Side-chain swaps in an antibody Fv against a BLUF domain-containing protein

The target is a BLUF domain-containing protein from Sphingobacteriaceae, possibly just one domain of it: MNAHSRPFFALIFVSSVTEILSKEEVSVIVEAERKQSNSNGLSGMAIVLGGNVLRYVEGNEENVIAEFKQASRNYNITNIIKLFDGSIAHRYFENYLFMSNVHPSLSDFKSPEMKEYLEECLSIDSMPMRIIKDFIKNNT

The starting Fv, numbered sequentially along each chain rather than by an antibody scheme: VH: EVQLQQSGPELVKPGASVKVSCKASGYTFDDLTIYWVKQNHGESLEWIAYIADFFDSSFYNQKFQGKATVTLDKSSSTAFMHLNSLTSEDSAVYYCARGYNGLAFWGQGTLVTVSA VL: QAVVTQESALTTSPGETVTLTCRSSTGAVTFRNFANWVQEKPDHLFSGLIGVATIRLPGVPARFSGSLTGDKAVLTITGAQTEDEAIYFCALRLKSQWVFGGGTKLTVL

Here is the predicted structure of the unmutated complex.
Amino acid sequence: MNAHSRPFFALIFVSSVTEILSKEEVSVIVEAERKQSNSNGLSGMAIVLGGNVLRYVEGNEENVIAEFKQASRNYNITNIIKLFDGSIAHRYFENYLFMSNVHPSLSDFKSPEMKEYLEECLSIDSMPMRIIKDFIKNNT
Amino acid sequence: EVQLQQSGPELVKPGASVKVSCKASGYTFDDLTIYWVKQNHGESLEWIAYIADFFDSSFYNQKFQGKATVTLDKSSSTAFMHLNSLTSEDSAVYYCARGYNGLAFWGQGTLVTVSA
Amino acid sequence: QAVVTQESALTTSPGETVTLTCRSSTGAVTFRNFANWVQEKPDHLFSGLIGVATIRLPGVPARFSGSLTGDKAVLTITGAQTEDEAIYFCALRLKSQWVFGGGTKLTVL
């Protein structure tokens, strides 16, 4: 019997920012989102490249779906498009991670260790990892 | 079908340098990640480094920092490993491997012999 | 200094199921260690079998499977064949360093 563990769920959506936020404002949002993710047992990343945002959320299905519904009511972003939702074999991340070329000092991937980890994750031939990779390529 | 073709065997003197090449072919994806591995006297394996074109980055085993330098020529899909200041302890077979969900595809190996 | 530990040798027979294990000196092996299984056949012929603990790599027969069990990575060969006689290496990513185990020599009699 190989069905003893519940599969994890992942969701990807993209959006546009409604305005360019200051480093201070983004820092507050990132910390709030990090706290919310930890409280809900969620992990993943937010990637801000110019005016384009990708969110990857993984964890318990109910909480992942609730996170997406919360984001779709957010007045700071617009043009929300879901690119993926589905079961995944395991979580790819332990934490909520942030990457940005608008405020690069806030990026979690300035660390060589975290950059290497992201590269290993993105090398996995799976739909969600391919979508994240393509977003990064197309916006840099 | 993915193939990795490595450069031929090297016989060199102590203190010399060698550059091993690894050409990837039969592959149409734009990502290239190459791992370099040393096989000591037909037995144990040691990871040396890897190089990836996605972030234009390379990462090294701390033991090989200063000894090995890896580079990637994206236009020819060829990775290179340069070993400097060779000693008899560097005599080994060196492999490249192509990353695809893991160490999926391996080259045929390059024998490096350091002899006085 | 991190060490990856494997059985040095195992013997099996054609048709039997055999299990190879891979342990880390730094703690339990998880999917974040990206466990790899690599086969070395005679003539230094290397091929990847498993990546990310469970993903069967291209061209690998279905009798090979990978899992995480009891804090270790496990390679299972279900219905071993004579051509499976080889050395099997495990590799783990431990704190940004890839570490190979010593290899398991599998004999199929």

All structures and binding outcomes here are computed predictions, not measurements.

The first mutant is heavy-chain S57G, in CDR-H2, where the serine hydrogen-bonds to target E119. For binding, the swap is predicted to be strongly detrimental, so the starting design remains the current lead. The mutant cannot be placed reliably on the target, leaving no new contacts to read. Glycine removes the hydroxyl and frees the backbone, and either could be costly.

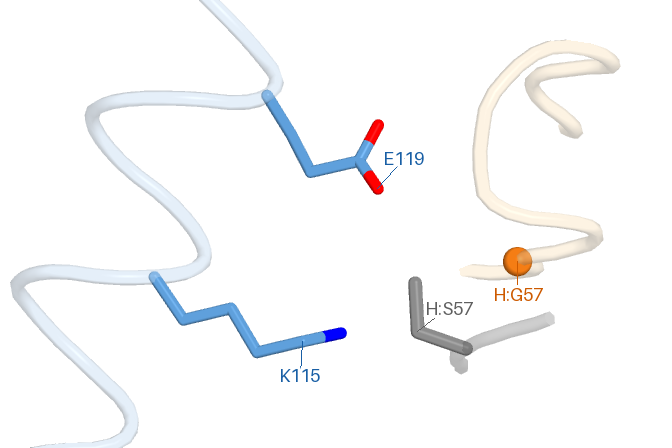
Heavy-chain S57G near target K115 and E119, with the old side chain in gray, the new residue in orange and target residues in blue. These views use one predicted model apiece and draw its polar contacts as dashes; only those that persist from model to model count as bonds in the text.

Light-chain R93G replaces a CDR-L3 arginine that forms a salt bridge with target E116 and lies against Y117. If it goes ahead, the current lead is expected to remain by far the better binder. No dependable binding geometry emerges, probably because glycine offers neither a charge for the glutamate nor a surface for the tyrosine ring.

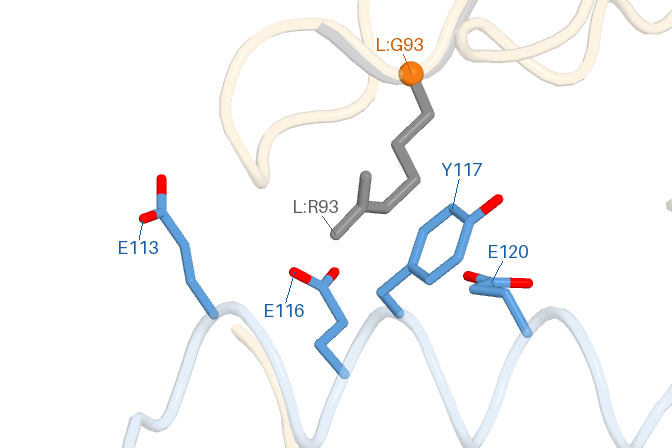
Light-chain R93G, laid onto the earlier design's pose, with target E113, E116, Y117 and E120.

Heavy-chain F59R changes a CDR-H2 phenylalanine resting on target E116. Carrying it, the modelled complex appears far less stable than the current lead. The arginine's contacts are unknown because the docking is uncertain. Despite the neighboring acid, this position may need nonpolar packing more than a positive charge.

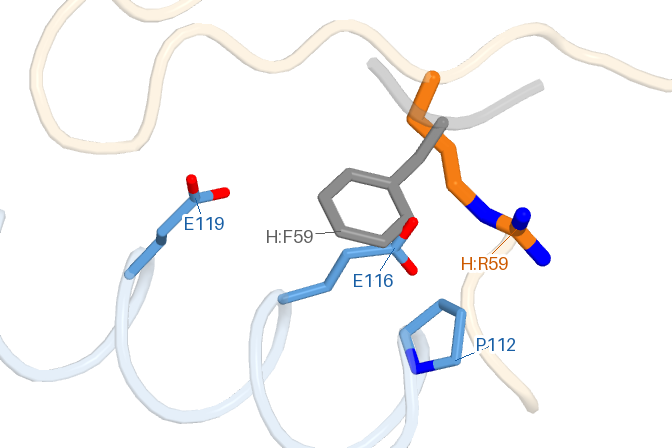
Heavy-chain F59R with target P112, E116 and E119.

The next mutant combines heavy-chain S57G with light-chain F34D. The serine bonds to target E119, while the CDR-L1 phenylalanine covers target Y117 and E120. This one is dropped, with much worse predicted binding and no trustworthy pose. An aspartate could repel target E120, but S57G is already damaging alone, so the aspartate's share cannot be separated.

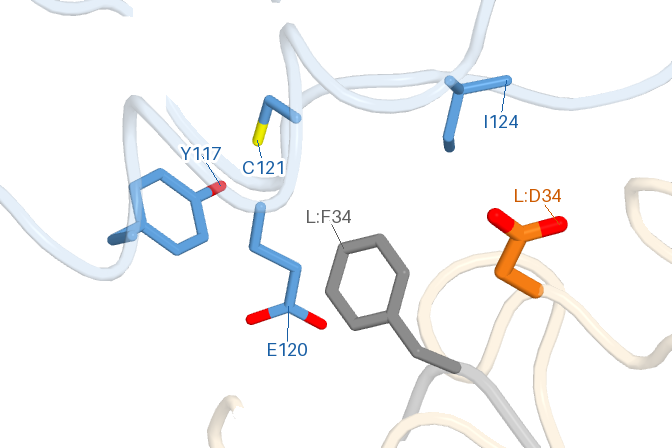
Light-chain F34D with target Y117, E120, C121 and I124.

Heavy-chain T33I alters a CDR-H1 threonine that has no consistent contact with the target. For binding, the swap is predicted to be strongly beneficial, and this mutant becomes the current lead. The isoleucine only grazes target E120 and S123, but contacts appear elsewhere. Heavy-chain Y50 settles against target E119, heavy-chain N101 makes a backbone-to-backbone hydrogen bond with target S123, and light-chain F34 reaches target C121. Its own contacts hardly explain the gain; perhaps the larger, still beta-branched side chain helps seat the surrounding loops.

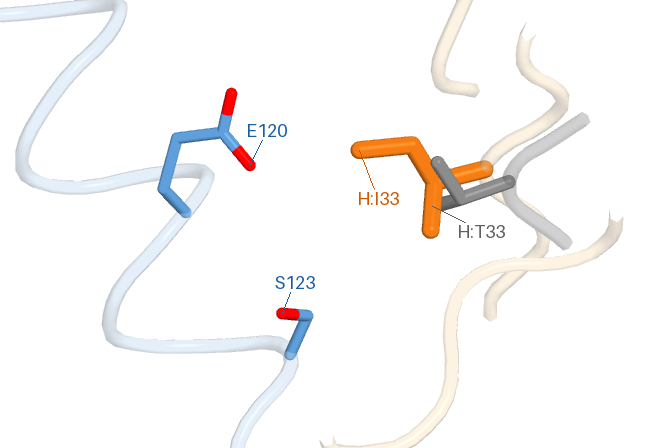
Heavy-chain T33I with target E120 and S123.

On that background, heavy-chain F54Q replaces a CDR-H2 ring nestled among target L122, K133, I136 and K137. With this swap made, the current lead is predicted to be much the better binder. The model finds no convincing arrangement for the complex. Leucine, isoleucine and the lysine stems offer a greasy surface that a polar amide presumably covers poorly.

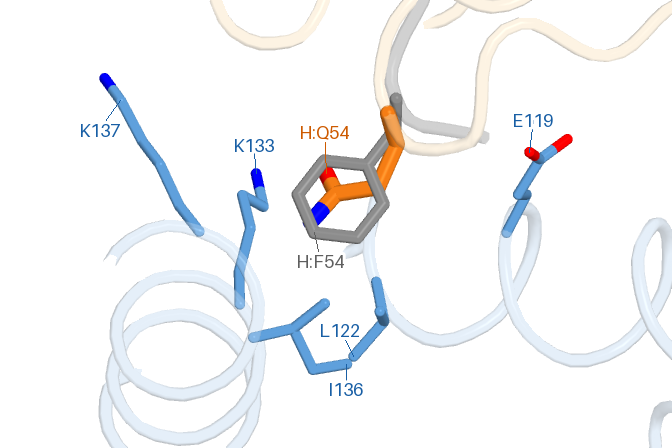
Heavy-chain F54Q with target L122, K133, I136 and K137.

Light-chain F34Y adds a hydroxyl to the ring that now touches target Y117, E120 and C121. The computed complex appears far less stable than the current lead. Its geometry is too uncertain to inspect, but the hydroxyl may lack room or be buried without a partner.

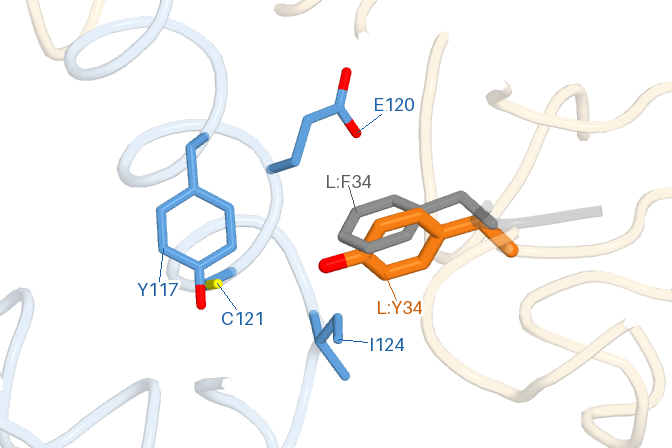
Light-chain F34Y with target Y117, E120, C121 and I124.

Light-chain F34I puts a branched aliphatic residue in place of that same ring against target Y117, E120 and C121. This mutant is dropped, as it is expected to bind far worse. Again there is no reliable pose. Taken with the tyrosine and, more tentatively, the aspartate, it suggests that the site needs phenylalanine's size and flat shape as well as its hydrophobicity.

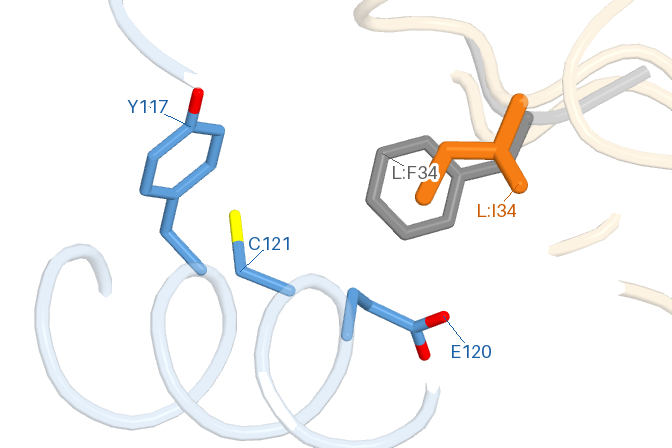
Light-chain F34I with target Y117, E120 and C121.

Light-chain R93F revisits the arginine that lies along target E116 and Y117 and pairs with the charge of E116. The predicted effect on binding is severely detrimental. The Fv has no well-defined placement, but since neither glycine nor a bulky ring substitutes, arginine's charge and reach are probably what count.

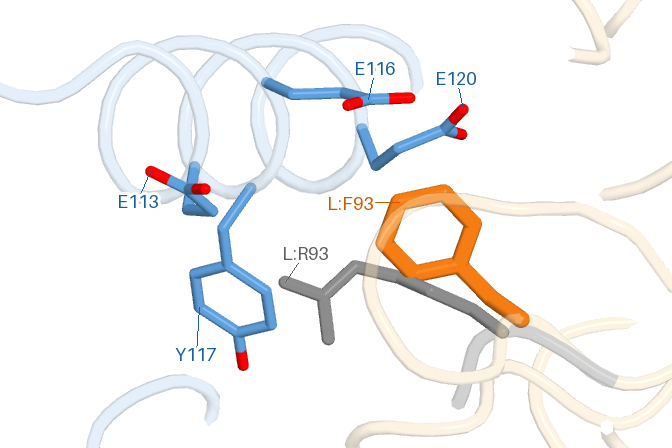
Light-chain R93F with target E113, E116, Y117 and E120.

Heavy-chain D31Y replaces a CDR-H1 aspartate that makes salt bridges with target K133 and K137. With this swap, the current lead is outperformed in predicted binding, so D31Y is carried forward alongside T33I. The tyrosine hydrogen-bonds to the backbone of target E119 and lies across E119, L122 and S123. Heavy-chain F29 also picks up target S123 and D125, and heavy-chain D30 leans on target K133. The salt bridges may have been worth little in competition with water, whereas tyrosine both covers the helix and anchors to it.

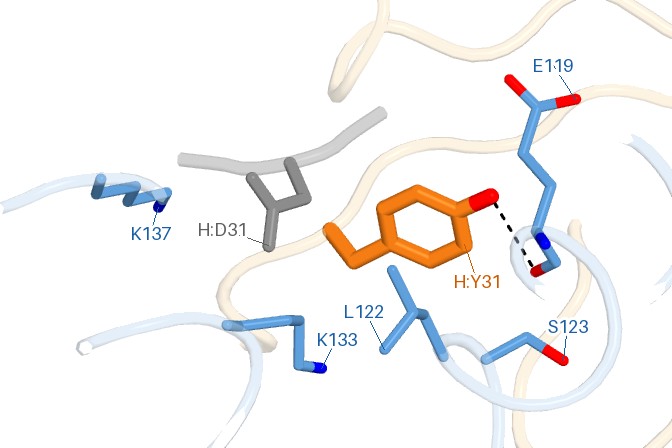
Heavy-chain D31Y with target E119, L122, S123, K133 and K137.

Light-chain S96Y enlarges a CDR-L3 serine that touches target E113 and hydrogen-bonds to E116. Carrying it, the modelled complex appears about as stable as the current lead, which keeps its serine. The tyrosine still touches target E113 but loses the bond to E116. Either that bond matters little or the ring makes up for it.

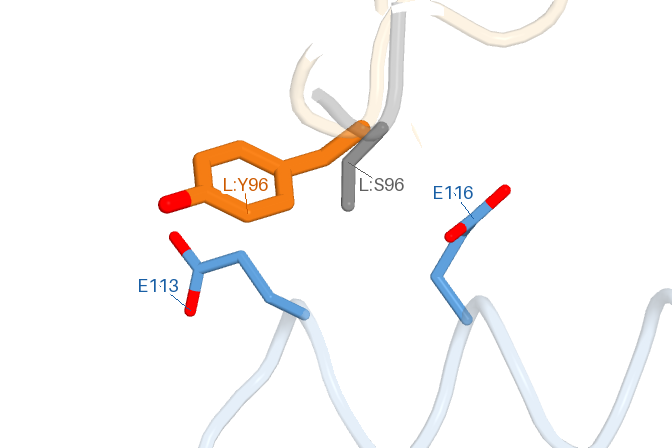
Light-chain S96Y with target E113 and E116.

Heavy-chain F54T and S57K come together, replacing the ring on target L122, K133, I136 and K137 and the serine bonded to target E119. The mutant is set aside, since it is predicted to bind worse. The threonine hydrogen-bonds to target E119, partly through its backbone, but keeps only L122 of the old patch. The lysine merely brushes target P112 and K115. Nearby, heavy-chain Y31 trades packing on target E119 for a hydrogen bond to it and takes over from heavy-chain D30 against target K133. Heavy-chain Y50 moves its hydrogen bond from target E119 to the E116 backbone. Lost nonpolar coverage is a plausible cause, though neither swap is isolated.

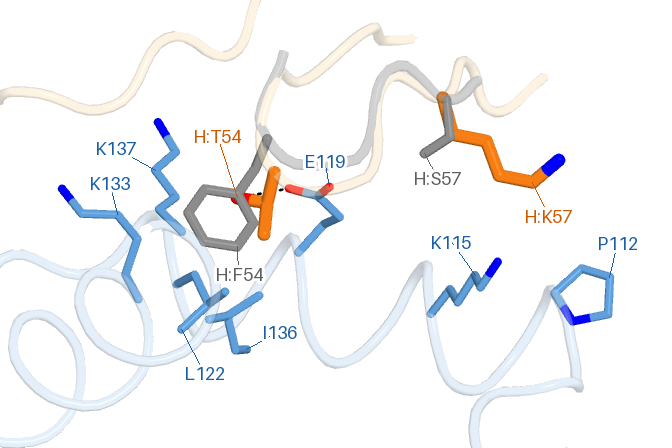
Heavy-chain F54T and S57K with target P112, K115, E119, L122, K133, I136 and K137.

Heavy-chain F55S changes the adjacent CDR-H2 ring, which in the current lead sits among target M99, F109, K115, L118, E119 and I136. For binding, the swap is computed to be highly detrimental. The serine hydrogen-bonds to target E119 through both backbone and side chain, and heavy-chain D30, Y31 and Y50 rearrange much as in the previous mutant. All the ring's packing is gone, and polar bonds apparently cannot pay for vacating that largely hydrophobic site.

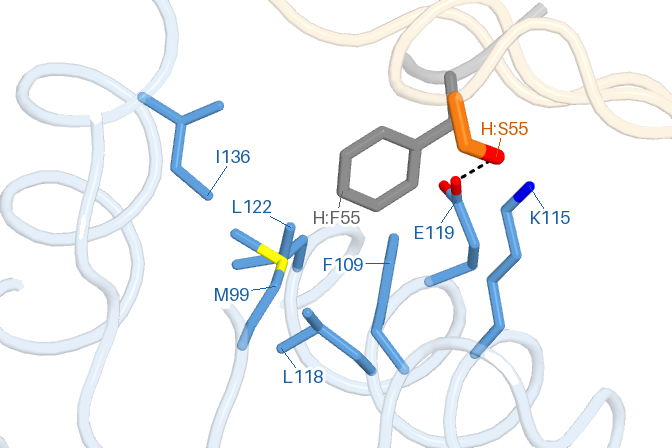
Heavy-chain F55S with target M99, F109, K115, L118, E119 and I136.

Heavy-chain F59I is paired with light-chain T54E. The phenylalanine rests on target P112 and E116, while the CDR-L2 threonine scarcely reaches target H90. If both go ahead, the current lead is expected to be outperformed as a binder, and both are kept. The isoleucine contacts target P112, E113 and E116, and the glutamate hydrogen-bonds to target H90. Heavy-chain Y31 gains a bond to the backbone of target S123 and packing against K133, while giving up packing against E119. Heavy-chain F55 adds a backbone hydrogen bond to target E119 and loses touch with F109. Unlike the earlier arginine, isoleucine keeps its position nonpolar, and glutamate probably has the reach that threonine lacked. Either swap, or both, could account for the gain.

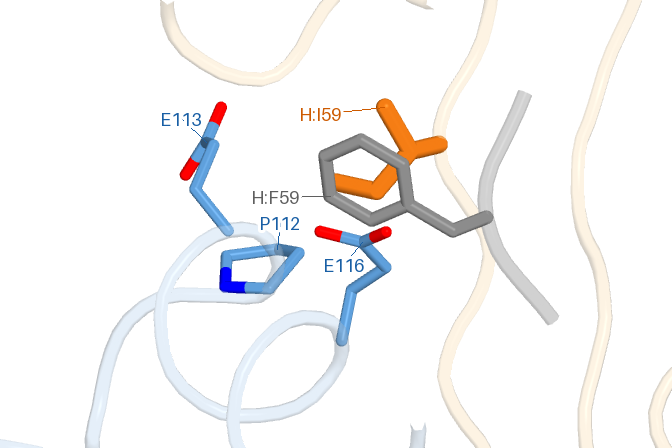
Heavy-chain F59I with target P112, E113 and E116.

The best design overall carries heavy-chain D31Y, T33I and F59I with light-chain T54E. Its interface is modelled with confidence, and it is predicted to bind far better than the starting Fv.

Its sequence is: VH: EVQLQQSGPELVKPGASVKVSCKASGYTFDYLIIYWVKQNHGESLEWIAYIADFFDSSIYNQKFQGKATVTLDKSSSTAFMHLNSLTSEDSAVYYCARGYNGLAFWGQGTLVTVSA VL: QAVVTQESALTTSPGETVTLTCRSSTGAVTFRNFANWVQEKPDHLFSGLIGVAEIRLPGVPARFSGSLTGDKAVLTITGAQTEDEAIYFCALRLKSQWVFGGGTKLTVL

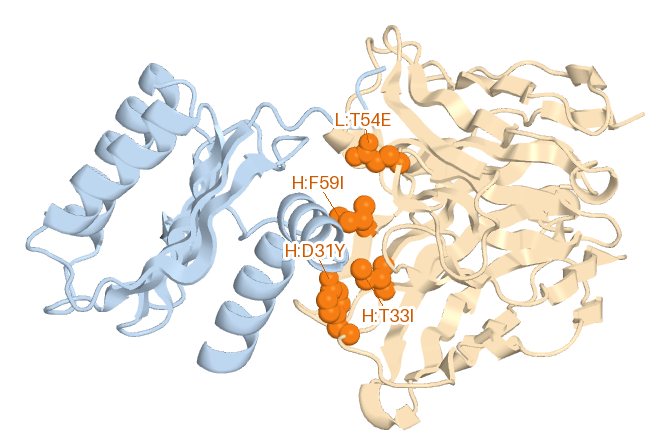
The whole final complex, with the target in pale blue, the Fv in pale orange and the side chains that differ from the start as orange spheres.

Against this target, the predictions favor a binder that meets the acidic helix around target E116, E119 and E120 with polar partners and flanks them with close-fitting rings. Light-chain 93 should be arginine, for target E116, and heavy-chain 57 is best left as serine, for target E119. Heavy-chain Y35 and Y50 and light-chain W98 also hydrogen-bond to the helix's glutamates, though they were never varied. Phenylalanine is preferred at heavy-chain 54 and 55, over target L118, L122 and I136, and at light-chain 34, against target Y117 and C121.

The predicted gains come from isoleucine at heavy-chain 33, tyrosine at heavy-chain 31, and the pairing of isoleucine at heavy-chain 59 with glutamate at light-chain 54. Light-chain 96 accepts serine or tyrosine. The models argue against cutting polar anchors back to glycine, exchanging the packed rings for polar residues, altering light-chain F34 even conservatively, and adding a positive charge simply because the target's surface nearby is acidic.